# Redesigning a small binder for Pristionchus glutathione transferase, one mutant at a time

The target is a glutathione transferase from Pristionchus, and the binder is a 76-residue miniprotein.

Target sequence: MVHYKLYYFPSRSVAEPIRQMFAYAGVEYEDVRIPKEEWLTVWKNKMSFDQVPVLEVDGKQLPQSLAIGRFVAKQHGFYGKTPFEAAWIDALADQFKDYWVALAPWFYVHMGYAQGDEEAAREKCAGPARDMLFPHLKKLLSESKSGFLVGDQVSWIDFMIQEHVTVLEEEFPGYLKDYPEVFEHAAKIRALPPIKAWIERRPVSRG
Starting binder: SRELLRRLERLIRRYPFARSVTLSNGVVMVYAEAKEPKAGVNENGDFILVFFYEDGDDIDEFVDEVEEAIREYGAQ

Computed backbone of the complex, before any changes:
């Protein structure tokens, strides 16, 4: 039996899609939520790449949120039914990362993670970032027979997109007003019974 | 601009708590050691100073603005 420990901060963020895959698959793991005040003095130098998230797999550490997500998705059936579906899941994860890099300056300032002019960040970053991803998601979801982003079953990318859209709805109301399809998708994923149960029992956090 | 980035990279070397700087599409991000890490920013838990450089801005004035913010952060 594989023993998993997931190390992250107490927030949802990039760890949450991983937690949701474990919840959906009914896989037990230790959800290690590092207090922020202990990061620099206790934890950072114990983590691969001096970073979190880290997934410990039978005592061996795997860093980098996308690498961890892909690993868990492959191990537990969230990586598509065919190699081409897996490749599409990867393409969407790469596109999401490009989009996130473009939006992050605004998001960091908005959340208080960075110092800066929030209005200037929103004006410069928000529209261009949205255009990198959401028109494509709208098209994919409009053509989807299953309601999932890839194929006919839930996958890693569904959890990533659902969690991110949920946070954007909370932190940037109106940003995605022209993309009702992603709200419908997020609602579908959140309503999956193991996910609904996880959301009800998980710690409360902002982001 | 390569000139701006080189100026900023040279600037942050004078402040040990300033780890790195990036410039993309006029967005400057200075990654600094966090005094208390914030959730969800990056894998290192760095604190970030964000600045916006527009074409036609005075580079000397902009670099001075960045330096002042770095000094204020370090003085906290």
């Amino acid at each position: 039996m594989v023993h998993y420990k997931l190390y992250y901060f107490p927030s949802r963020s990039v760890a949450e899609p991983i937690r949701q895959m474990f919840a959906y698959a009914g896989v037990e793991y230790e959800d290690v939520r590092i207090p922020k005040e202990e990061w620099l003095t206790v934890w950072k130098n114990k983590m691969s790449f001096d970073q979190v998230p880290v997934l410990e797999v039978d005592g061996k550490q795997l860093p980098q949120s996308l690498a961890i997500g892909r690993f868990v998705a492959k191990q537990h059936g969230f990586y598509g039914k065919t190699p081409f579906e897996a490749a599409w899941i990867d393409a969407l994860a790469d596109q999401f990362k490009d989009y996130w890099v473009a939006l992050a300056p605004w998001f960091y300032v908005h959340m208080g993670y960075a110092q800066g002019d929030e209005e200037a960040a929103r004006e410069k970053c928000a529209g261009p970032a949205r255009d990198m991803l959401f028109p494509h998601l709208k098209k994919l979801l409009s053509e989807s027979k299953s309601g999932f982003l890839v194929g006919d079953q839930v996958s890693w990318i569904d959890f990533m997109i659902q969690e991110h859209v949920t946070v954007l709805e909370e932190e940037f109301p109106g940003y995605l007003k022209d993309y009702p399809e992603v709200f419908e998708h997020a609602a579908k994923i959140r309503a999956l019974p193991p996910i609904k149960a996880w959301i009800e029992r998980r710690p409360v956090s902002r982001g | 601009s390569r000139e701006l980035l080189r100026r900023l990279e040279r600037l942050i070397r004078r402040y040990p708590f300033a780890r790195s700087v990036t410039l993309s599409n006029g967005v400057v991000m200075v990654y600094a050691e966090a005094k208390e890490p914030k959730a969800g920013v990056n894998e290192n838990g760095d604190f970030i100073l964000v600045f916006f450089y527009e074409d036609g801005d005075d580079i000397d004035e902009f670099v001075d603005e960045v330096e002042e913010a770095i000094r204020e952060y370090g003085a906290q």

Every structure and every verdict on binding here is computed, not measured in a laboratory, so whether any of these designs really binds is unknown.

1. What does an acid do in the middle of the binder's third strand? The mutation is p.Ile48Asp. In the starting design, our first baseline, Ile48 lies against the target's Tyr108 and Ala114, while its backbone pairs with that of the target's Gln115. Prediction: the mutant is a far poorer predicted binder, and the baseline stays. The model finds no reliable placement for Asp48, so its new contacts can't be read. A likely reason is that a charged side chain is costly where a greasy one was buried against Ala114.

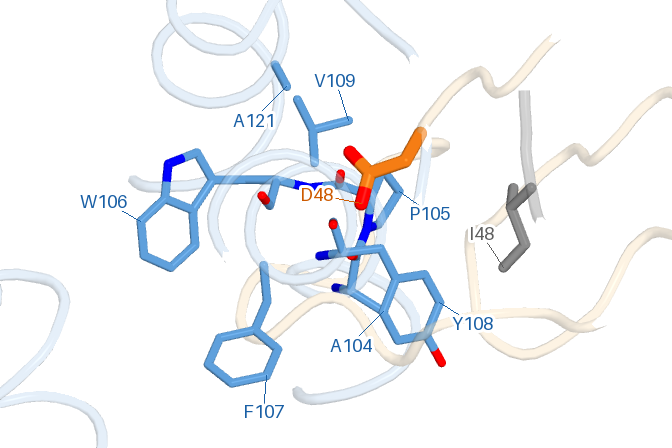
p.Ile48Asp, laid onto the earlier design's pose near the target's Pro105, Tyr108 and Val109, with the old side chain in gray, the new one in orange and target residues in blue. Dashes in these pictures mark polar contacts in a single prediction; the description keeps to bonds found in a majority of the models.

2. Can the same strand take more polar side chains at two positions? This mutant combines p.Ile48His with p.Val50Thr. Ile48 has the contacts just described; Val50, two residues along, touches the target's Val109 and also pairs through its backbone with Gln115. Prediction: computed binding goes down by a wide margin, and the baseline is unchanged. Neither new residue is placed with confidence. Both mutations add polarity to a largely nonpolar contact, which may be the problem, but the pair can't be separated.

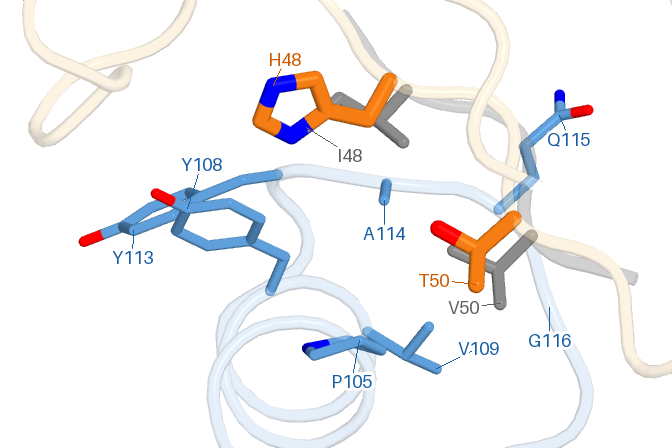
p.Ile48His and p.Val50Thr, shown with the target's Tyr108, Val109, Ala114 and Gln115.

3. What if position 48 stays greasy but gets slightly smaller? The mutation is p.Ile48Val, which trims the side chain that meets the target's Tyr108 and Ala114. Prediction: the mutant outperforms the baseline in silico and becomes the new one. Val48 keeps both side-chain contacts, and its backbone now bonds with Tyr113 as well as Gln115. The binder also settles differently: binder Val41 moves from Tyr108 and Tyr113 to the target's Phe9 and Lys36, and Asn42 gains a hydrogen bond to Tyr108. The smaller side chain probably allows this closer fit.

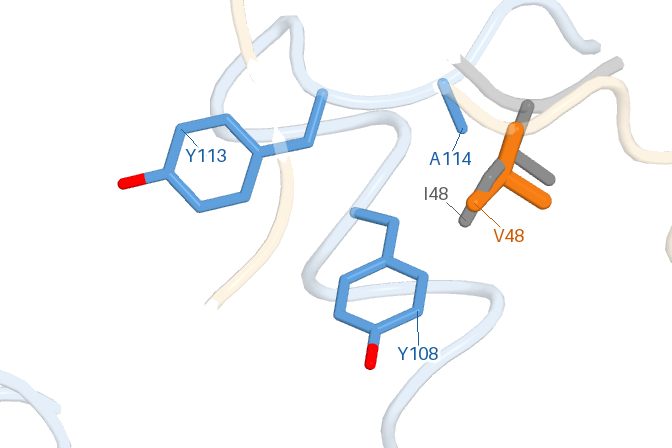
p.Ile48Val beside the target's Tyr108, Tyr113 and Ala114.

4. Would large, greasy side chains add grip around the loop and strand? Three mutations arrive together: p.Asn42Trp, p.Glu43Ile and p.Val50Trp. In the loop, Asn42 hydrogen-bonds to the target's Tyr108, and Glu43 does so with Trp100 and Tyr108, while its backbone bonds to Tyr8. On the strand, Val50 touches Pro105 and Val109. Prediction: predicted affinity is far lower, so the baseline holds. No dependable pose emerges for the new residues. Isoleucine's side chain can't replace glutamate's hydrogen bonds, which may contribute, though the three effects are tangled.

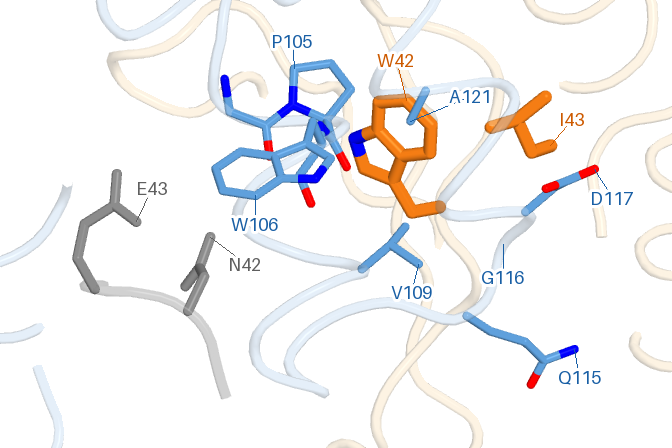
p.Asn42Trp and p.Glu43Ile, laid onto the earlier design's pose near the target's Pro105, Trp106 and Val109.

5. Can polar groups work on the second strand? The mutant carries p.Val27Gln, p.Met29Tyr and p.Ala39Val. Val27 touches the target's Pro105 and Lys124, Met29 touches Pro105 and Tyr108, and Ala39, in the loop, only grazes Gly112 and Tyr113. Prediction: computed binding is about level with the baseline, which is kept. The side chains of Gln27 and Tyr29 now hydrogen-bond to the target's backbone at Ala102 and Val101 respectively, and both still touch Pro105. Val39 finds no lasting contact. The new polar bonds may offset what is lost at Tyr108 and Lys124.

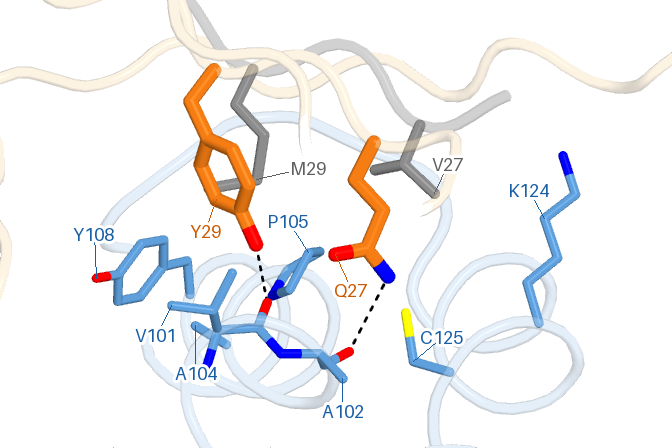
p.Val27Gln and p.Met29Tyr with the target's Val101, Ala102, Pro105 and Tyr108.

6. What does the tyrosine do on its own? Here p.Met29Tyr is the only mutation, replacing the strand residue that touches the target's Pro105 and Tyr108. Prediction: the mutant underperforms badly in silico, and the baseline remains. Tyr29 keeps Pro105 but not Tyr108, and the hydrogen bond to Val101 seen in the previous mutant is absent. Binder residues Asn42 and Val48 also lose contacts with Tyr108. That weaker hold on Tyr108, with no new polar bond in return, is a plausible cause. The same tyrosine clearly depends on its companions.

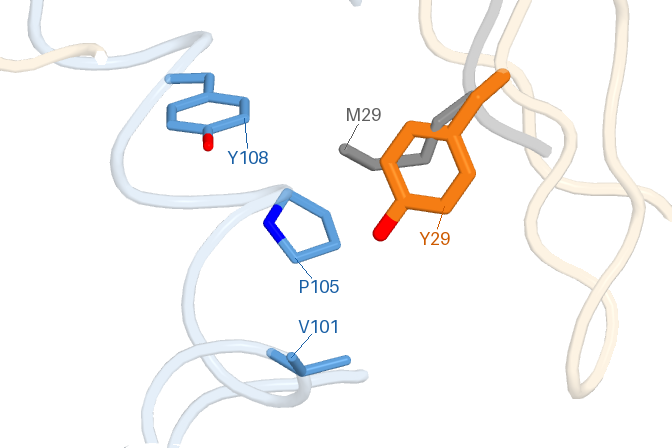
p.Met29Tyr beside the target's Val101, Pro105 and Tyr108.

7. How do three scattered swaps fare at the edges of the interface? They are p.Pro37Met, p.Leu49Tyr and p.Glu54Arg. Pro37, in the loop, touches the target's Glu37; Leu49, on the third strand, touches Gln115; Glu54, just beyond that strand, lies loosely near Lys124. Prediction: the mutations together are predicted to weaken binding greatly, leaving the baseline in place. The model offers no firm position for any of the three. Arg54 would put a positive charge near the positive Lys124, a likely handicap, but its share of the loss is unknown.

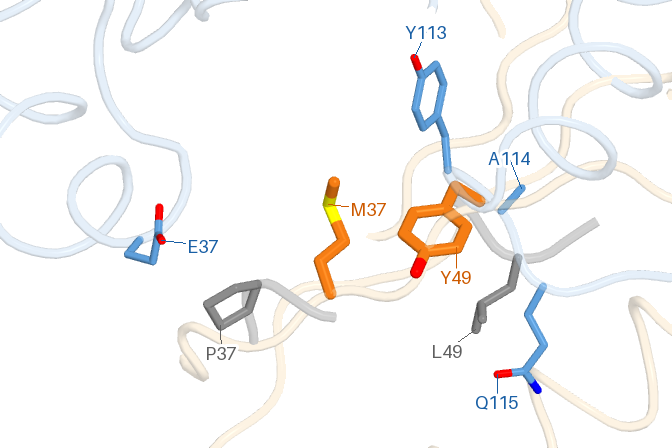
p.Pro37Met and p.Leu49Tyr, laid onto the earlier design's pose near the target's Glu37, Tyr113, Ala114 and Gln115.

8. Is there room for a tyrosine at loop position 41? The mutation is p.Val41Tyr, and the valine it replaces touches the target's Phe9 and Lys36. Prediction: the mutant is a poorer predicted binder, so the baseline carries on. Tyr41 turns to a different set of target residues: Ser13, Val14, Trp100 and Phe107. Meanwhile Asn42 loses its hydrogen bond to Tyr108, and the backbone of Glu43 loses its bond to Tyr8. The new aromatic contacts probably don't repay those neighboring losses.

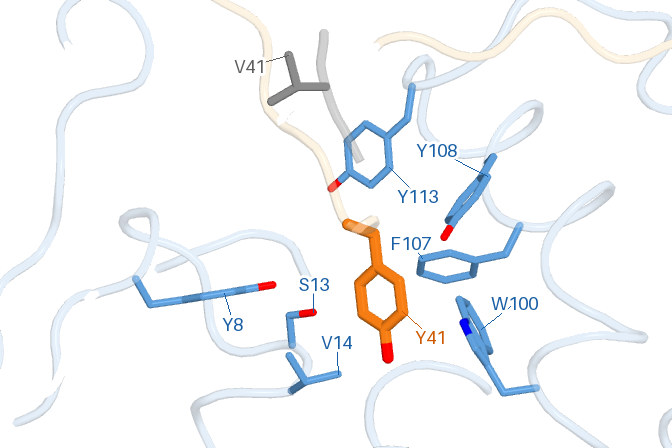
p.Val41Tyr near the target's Ser13, Val14, Trp100 and Phe107, with the old binder laid onto the new pose.

9. Can residues with no lasting contact still matter? The mutant combines p.Lys38Thr and p.Tyr53Phe, both in loops, and neither original residue holds steadily to the target. Prediction: this is a far better predicted binder and the new baseline. Thr38 still has no steady contact, and Phe53 comes only loosely near the target's Lys124. Elsewhere, binder Val41 adds Trp39 and Val50 adds Ala114, while Pro37, Asn42 and Phe47 each lose a contact. These modest exchanges don't explain so large a gain, and the two mutations can't be told apart.

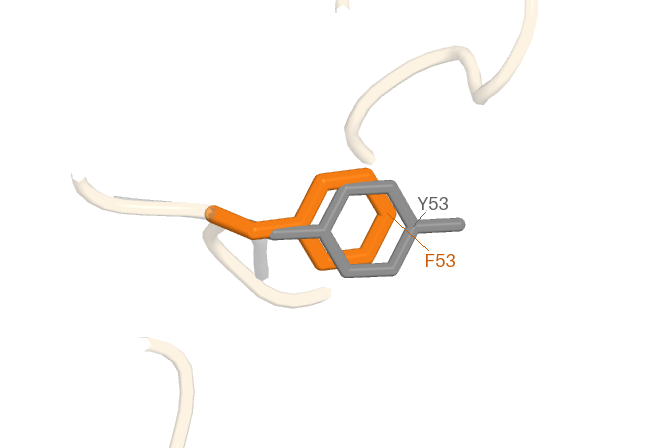
p.Tyr53Phe in close-up, with no target residue near enough to be drawn.

10. What is a lone charge pair worth? The mutation is p.Glu33Leu. Glu33, in a binder loop, forms a salt bridge with the target's Lys44. Prediction: computed binding goes down sharply, and the baseline is retained. Leu33 makes no lasting contact of its own. Val48 gains Tyr108, but Val41 loses Trp39 and Val50 loses Ala114. Since leucine has no charge to offer Lys44, the missing salt bridge is the simplest explanation.

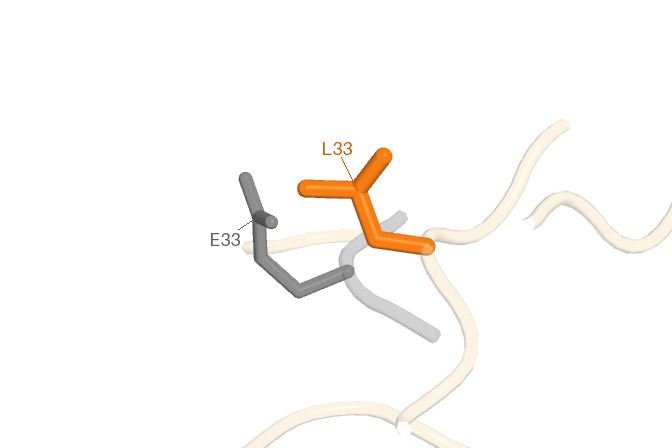
p.Glu33Leu, with the old binder laid onto the new pose and no target residue near enough to be drawn.

11. Does a stiffer residue suit position 41? This mutant has p.Val41Pro together with p.Thr22Ser on the first strand and p.Arg71Glu on the second helix. Val41 touches the target's Phe9, Lys36 and Trp39; the other two original residues don't hold to the target. Prediction: predicted affinity is much lower, and the baseline survives. Pro41 relocates to Trp100, Phe107, Tyr108 and Tyr113 as the whole binder shifts. Asn42's hydrogen bond to Tyr108 and Glu43's backbone bond to Tyr8 both vanish. Proline's rigidity may disturb the loop, though the other mutations could contribute.

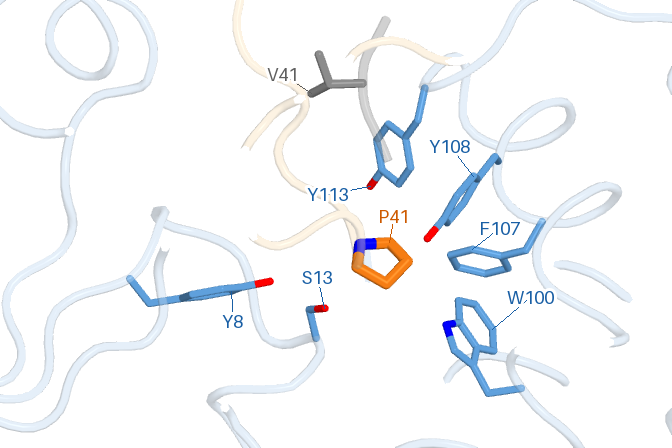
p.Val41Pro near the target's Trp100, Phe107, Tyr108 and Tyr113, with the old binder laid onto the new pose.

12. What if the loop's acid becomes a base? The mutations are p.Glu43Lys and p.Asn44Phe. Glu43 hydrogen-bonds to the target's Trp100 and Tyr108, with a backbone bond to Tyr8; Asn44 touches Gln51 and pairs through its backbone with Val52. Prediction: the mutant falls far behind the baseline in silico and is set aside. Lys43 now reaches only Gln51, and Phe44 makes just passing contact with Trp39 and Gln51. The binder shifts, and Asn42 loses its bond to Tyr108. Losing glutamate's hydrogen bonds probably hurts, but Phe44's part is unresolved.

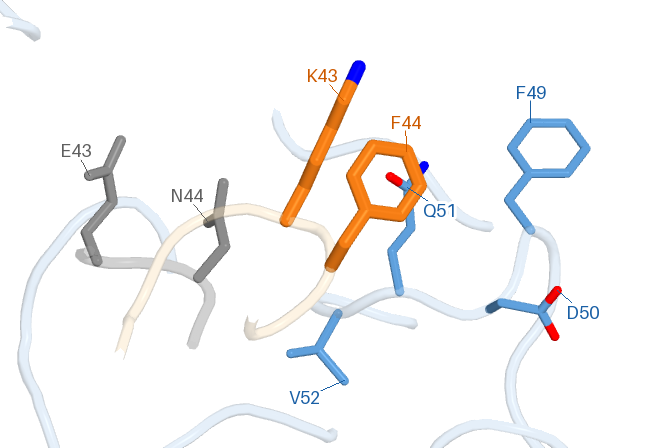
p.Glu43Lys and p.Asn44Phe near the target's Gln51 and Val52, with the old binder laid onto the new pose.

13. If the negative charge at position 43 stays, does its reach matter? This mutant pairs p.Glu43Asp with p.Ala39Val. Glu43 has the same bonds to the target's Trp100, Tyr108 and Tyr8, while Ala39 lies only lightly against Leu40. Prediction: binding is predicted to weaken severely, and the baseline stands. Asp43 meets Gln51 and Val52 instead, and Val39 gains Phe9 plus a backbone hydrogen bond to Tyr113. Again the binder shifts and Asn42 lets go of Tyr108. Aspartate is shorter than glutamate, so it may not reach the old partners, though Val39 could share the blame.

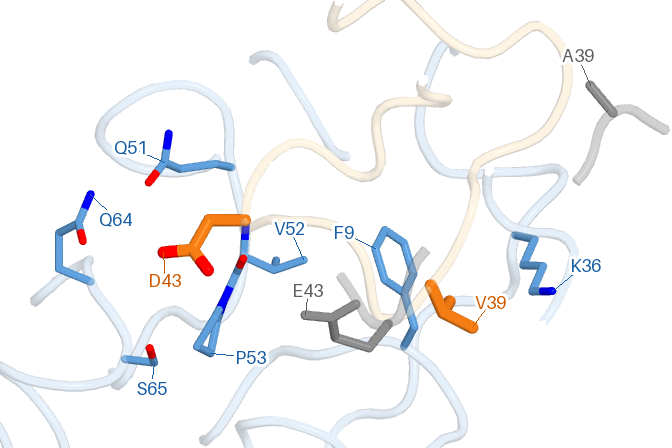
p.Glu43Asp and p.Ala39Val near the target's Phe9, Gln51 and Val52, with the old binder laid onto the new pose.

14. Would a longer, flexible side chain serve position 41? Three mutations come together: p.Val41Met, p.Ala39Thr and p.Tyr31Phe. Val41 touches the target's Phe9, Lys36 and Trp39, Ala39 grazes Leu40, and Tyr31, on the second strand, has no steady contact. Prediction: computed binding drops heavily, so the baseline doesn't change. Met41 keeps Lys36 and Trp39 but gives up Phe9, and Thr39 grazes Gly112. Asn44's side chain even gains a hydrogen bond to the backbone of Val52. The contacts don't account for such a large loss.

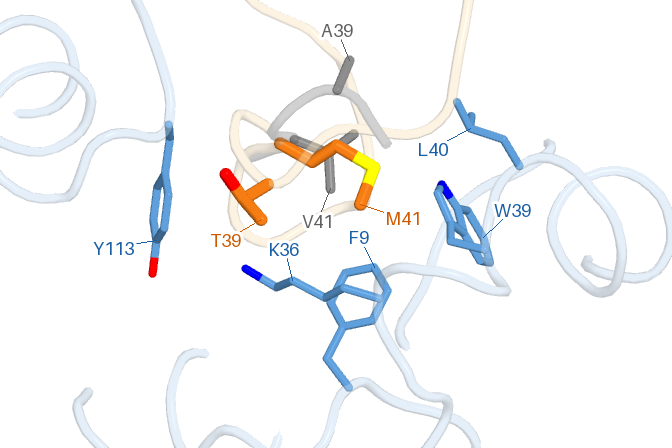
p.Val41Met and p.Ala39Thr near the target's Phe9, Lys36, Trp39 and Leu40.

15. And a plain aromatic ring at that position? The only mutation is p.Val41Phe, replacing the valine that touches the target's Phe9, Lys36 and Trp39. Prediction: the mutant roughly ties with the baseline, which is kept. Phe41 stays against Trp39, and its backbone hydrogen-bonds to Lys36, but Phe9 is lost. Nearby, binder Pro37 picks up Thr41. Contact between two aromatic side chains, Phe41 and Trp39, may make up for losing Phe9.

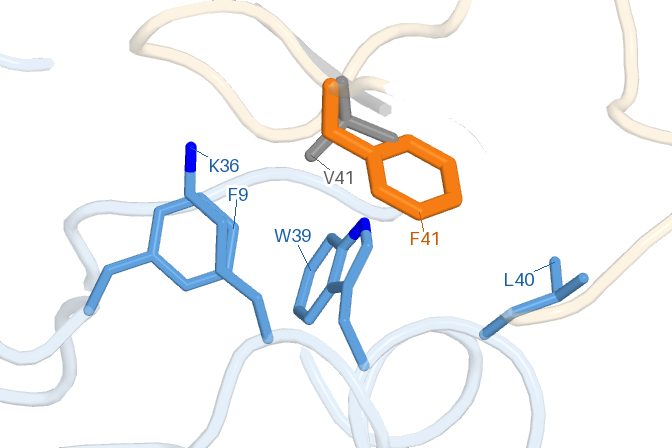
p.Val41Phe near the target's Phe9, Lys36 and Trp39.

16. Can the loop accept a new charge and a new ring? The mutations are p.Pro37Glu and p.Asn42His. Pro37 lies loosely near the target's Glu37, Leu40 and Thr41, while Asn42 hydrogen-bonds to Tyr108. Prediction: the mutant is a much poorer predicted binder, and the baseline persists. The model can't place either new residue reliably. Glu37 on the binder would sit near the target's own Glu37, and like charges repel, so that is one plausible cause; His42 may be another.

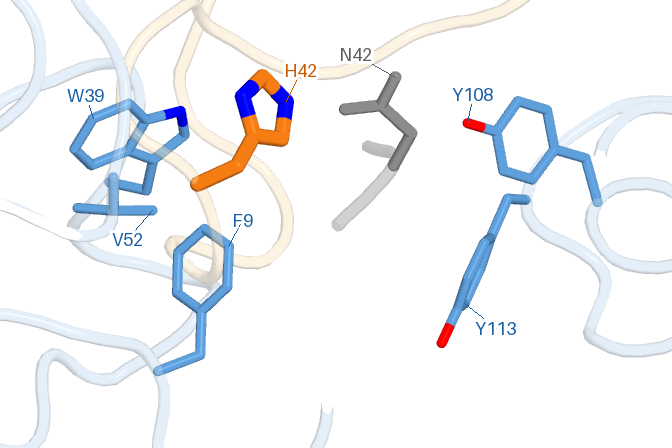
p.Asn42His, laid onto the earlier design's pose near the target's Trp39, Tyr108 and Tyr113.

17. What happens when the loop's backbone character is rearranged? The mutant carries p.Ala34Pro, p.Pro37Gly and p.Thr38Ser. Ala34 grazes the target's Leu40, Pro37 lies loosely near Glu37, Leu40 and Thr41, and Thr38 has no steady contact. Prediction: the mutations together are predicted to strengthen binding, giving a new baseline. The three new residues make only light contacts, with target residues between Lys36 and Leu40. Around them, binder Glu36 gains Thr41, Ala39 gains Glu37, and Val41's backbone bonds to Lys36; Val41 loses Trp39, and Asn44 and Asp46 lose hydrogen bonds. Moving a stiff proline and adding a flexible glycine may let the loop settle better, but no single mutation earns the credit.

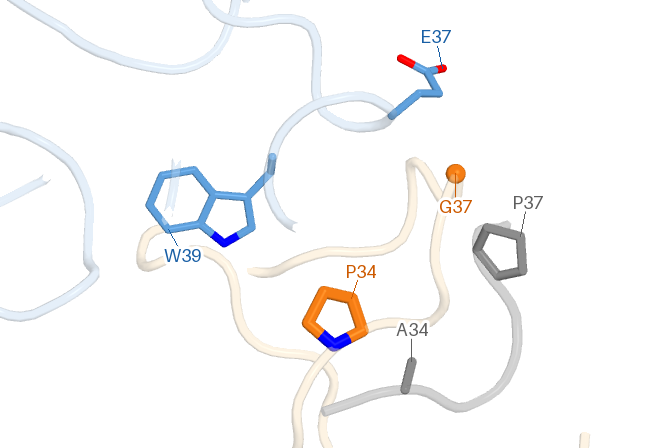
p.Ala34Pro and p.Pro37Gly near the target's Glu37 and Trp39, with the old binder laid onto the new pose.

This last baseline is the best design overall, and a far better predicted binder than the starting one. It carries Pro34, Gly37, Ser38, Val48 and Phe53.

Final binder: SRELLRRLERLIRRYPFARSVTLSNGVVMVYAEPKEGSAGVNENGDFVLVFFFEDGDDIDEFVDEVEEAIREYGAQ

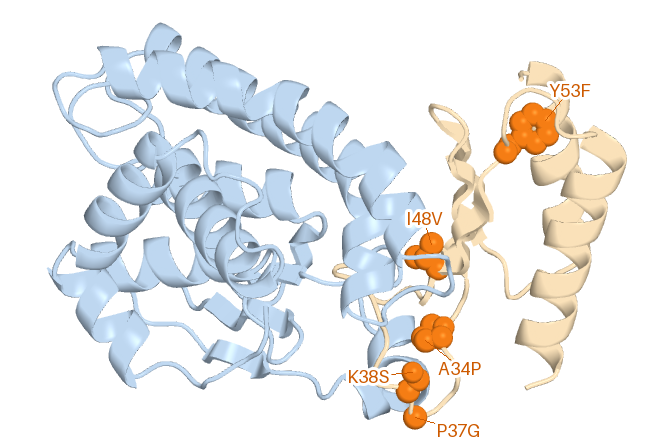
The whole final complex, with the target in pale blue, the binder in pale orange and the side chains that differ from the start as orange spheres.

What does this target want from a binder? On the third strand, the predictions favor a compact, greasy side chain at position 48, against the target's Tyr108 and Ala114. Valine beats isoleucine there, and aspartate alone is very costly. Valine also looks best kept at position 50, although threonine and tryptophan were tried there only alongside other mutations.

In the loop, the predictions favor glutamate at position 43, where it bonds with Trp100 and Tyr108, and asparagine at 42, which also bonds to Tyr108. Every replacement at either position came with a large predicted loss, but always in company. Position 41 wants a side chain that suits the patch around Phe9, Lys36 and Trp39: valine and phenylalanine score alike, tyrosine is worse, and proline and methionine did badly in combinations.

Charge matters at the edges. Glu33 is worth keeping near Lys44, since leucine alone is sharply worse, even though the final model shows Glu33 against Leu40 instead. An acid at position 54 suits Lys124. An extra acid near the target's Glu37 looks unwise, though it was never tested alone.

On the second strand, methionine at 29 is the safer choice, because tyrosine held its own only with partner mutations. Finally, the gains from the mutations at 34, 37, 38 and 53 came in groups, so they are best reused as groups until each is tested separately.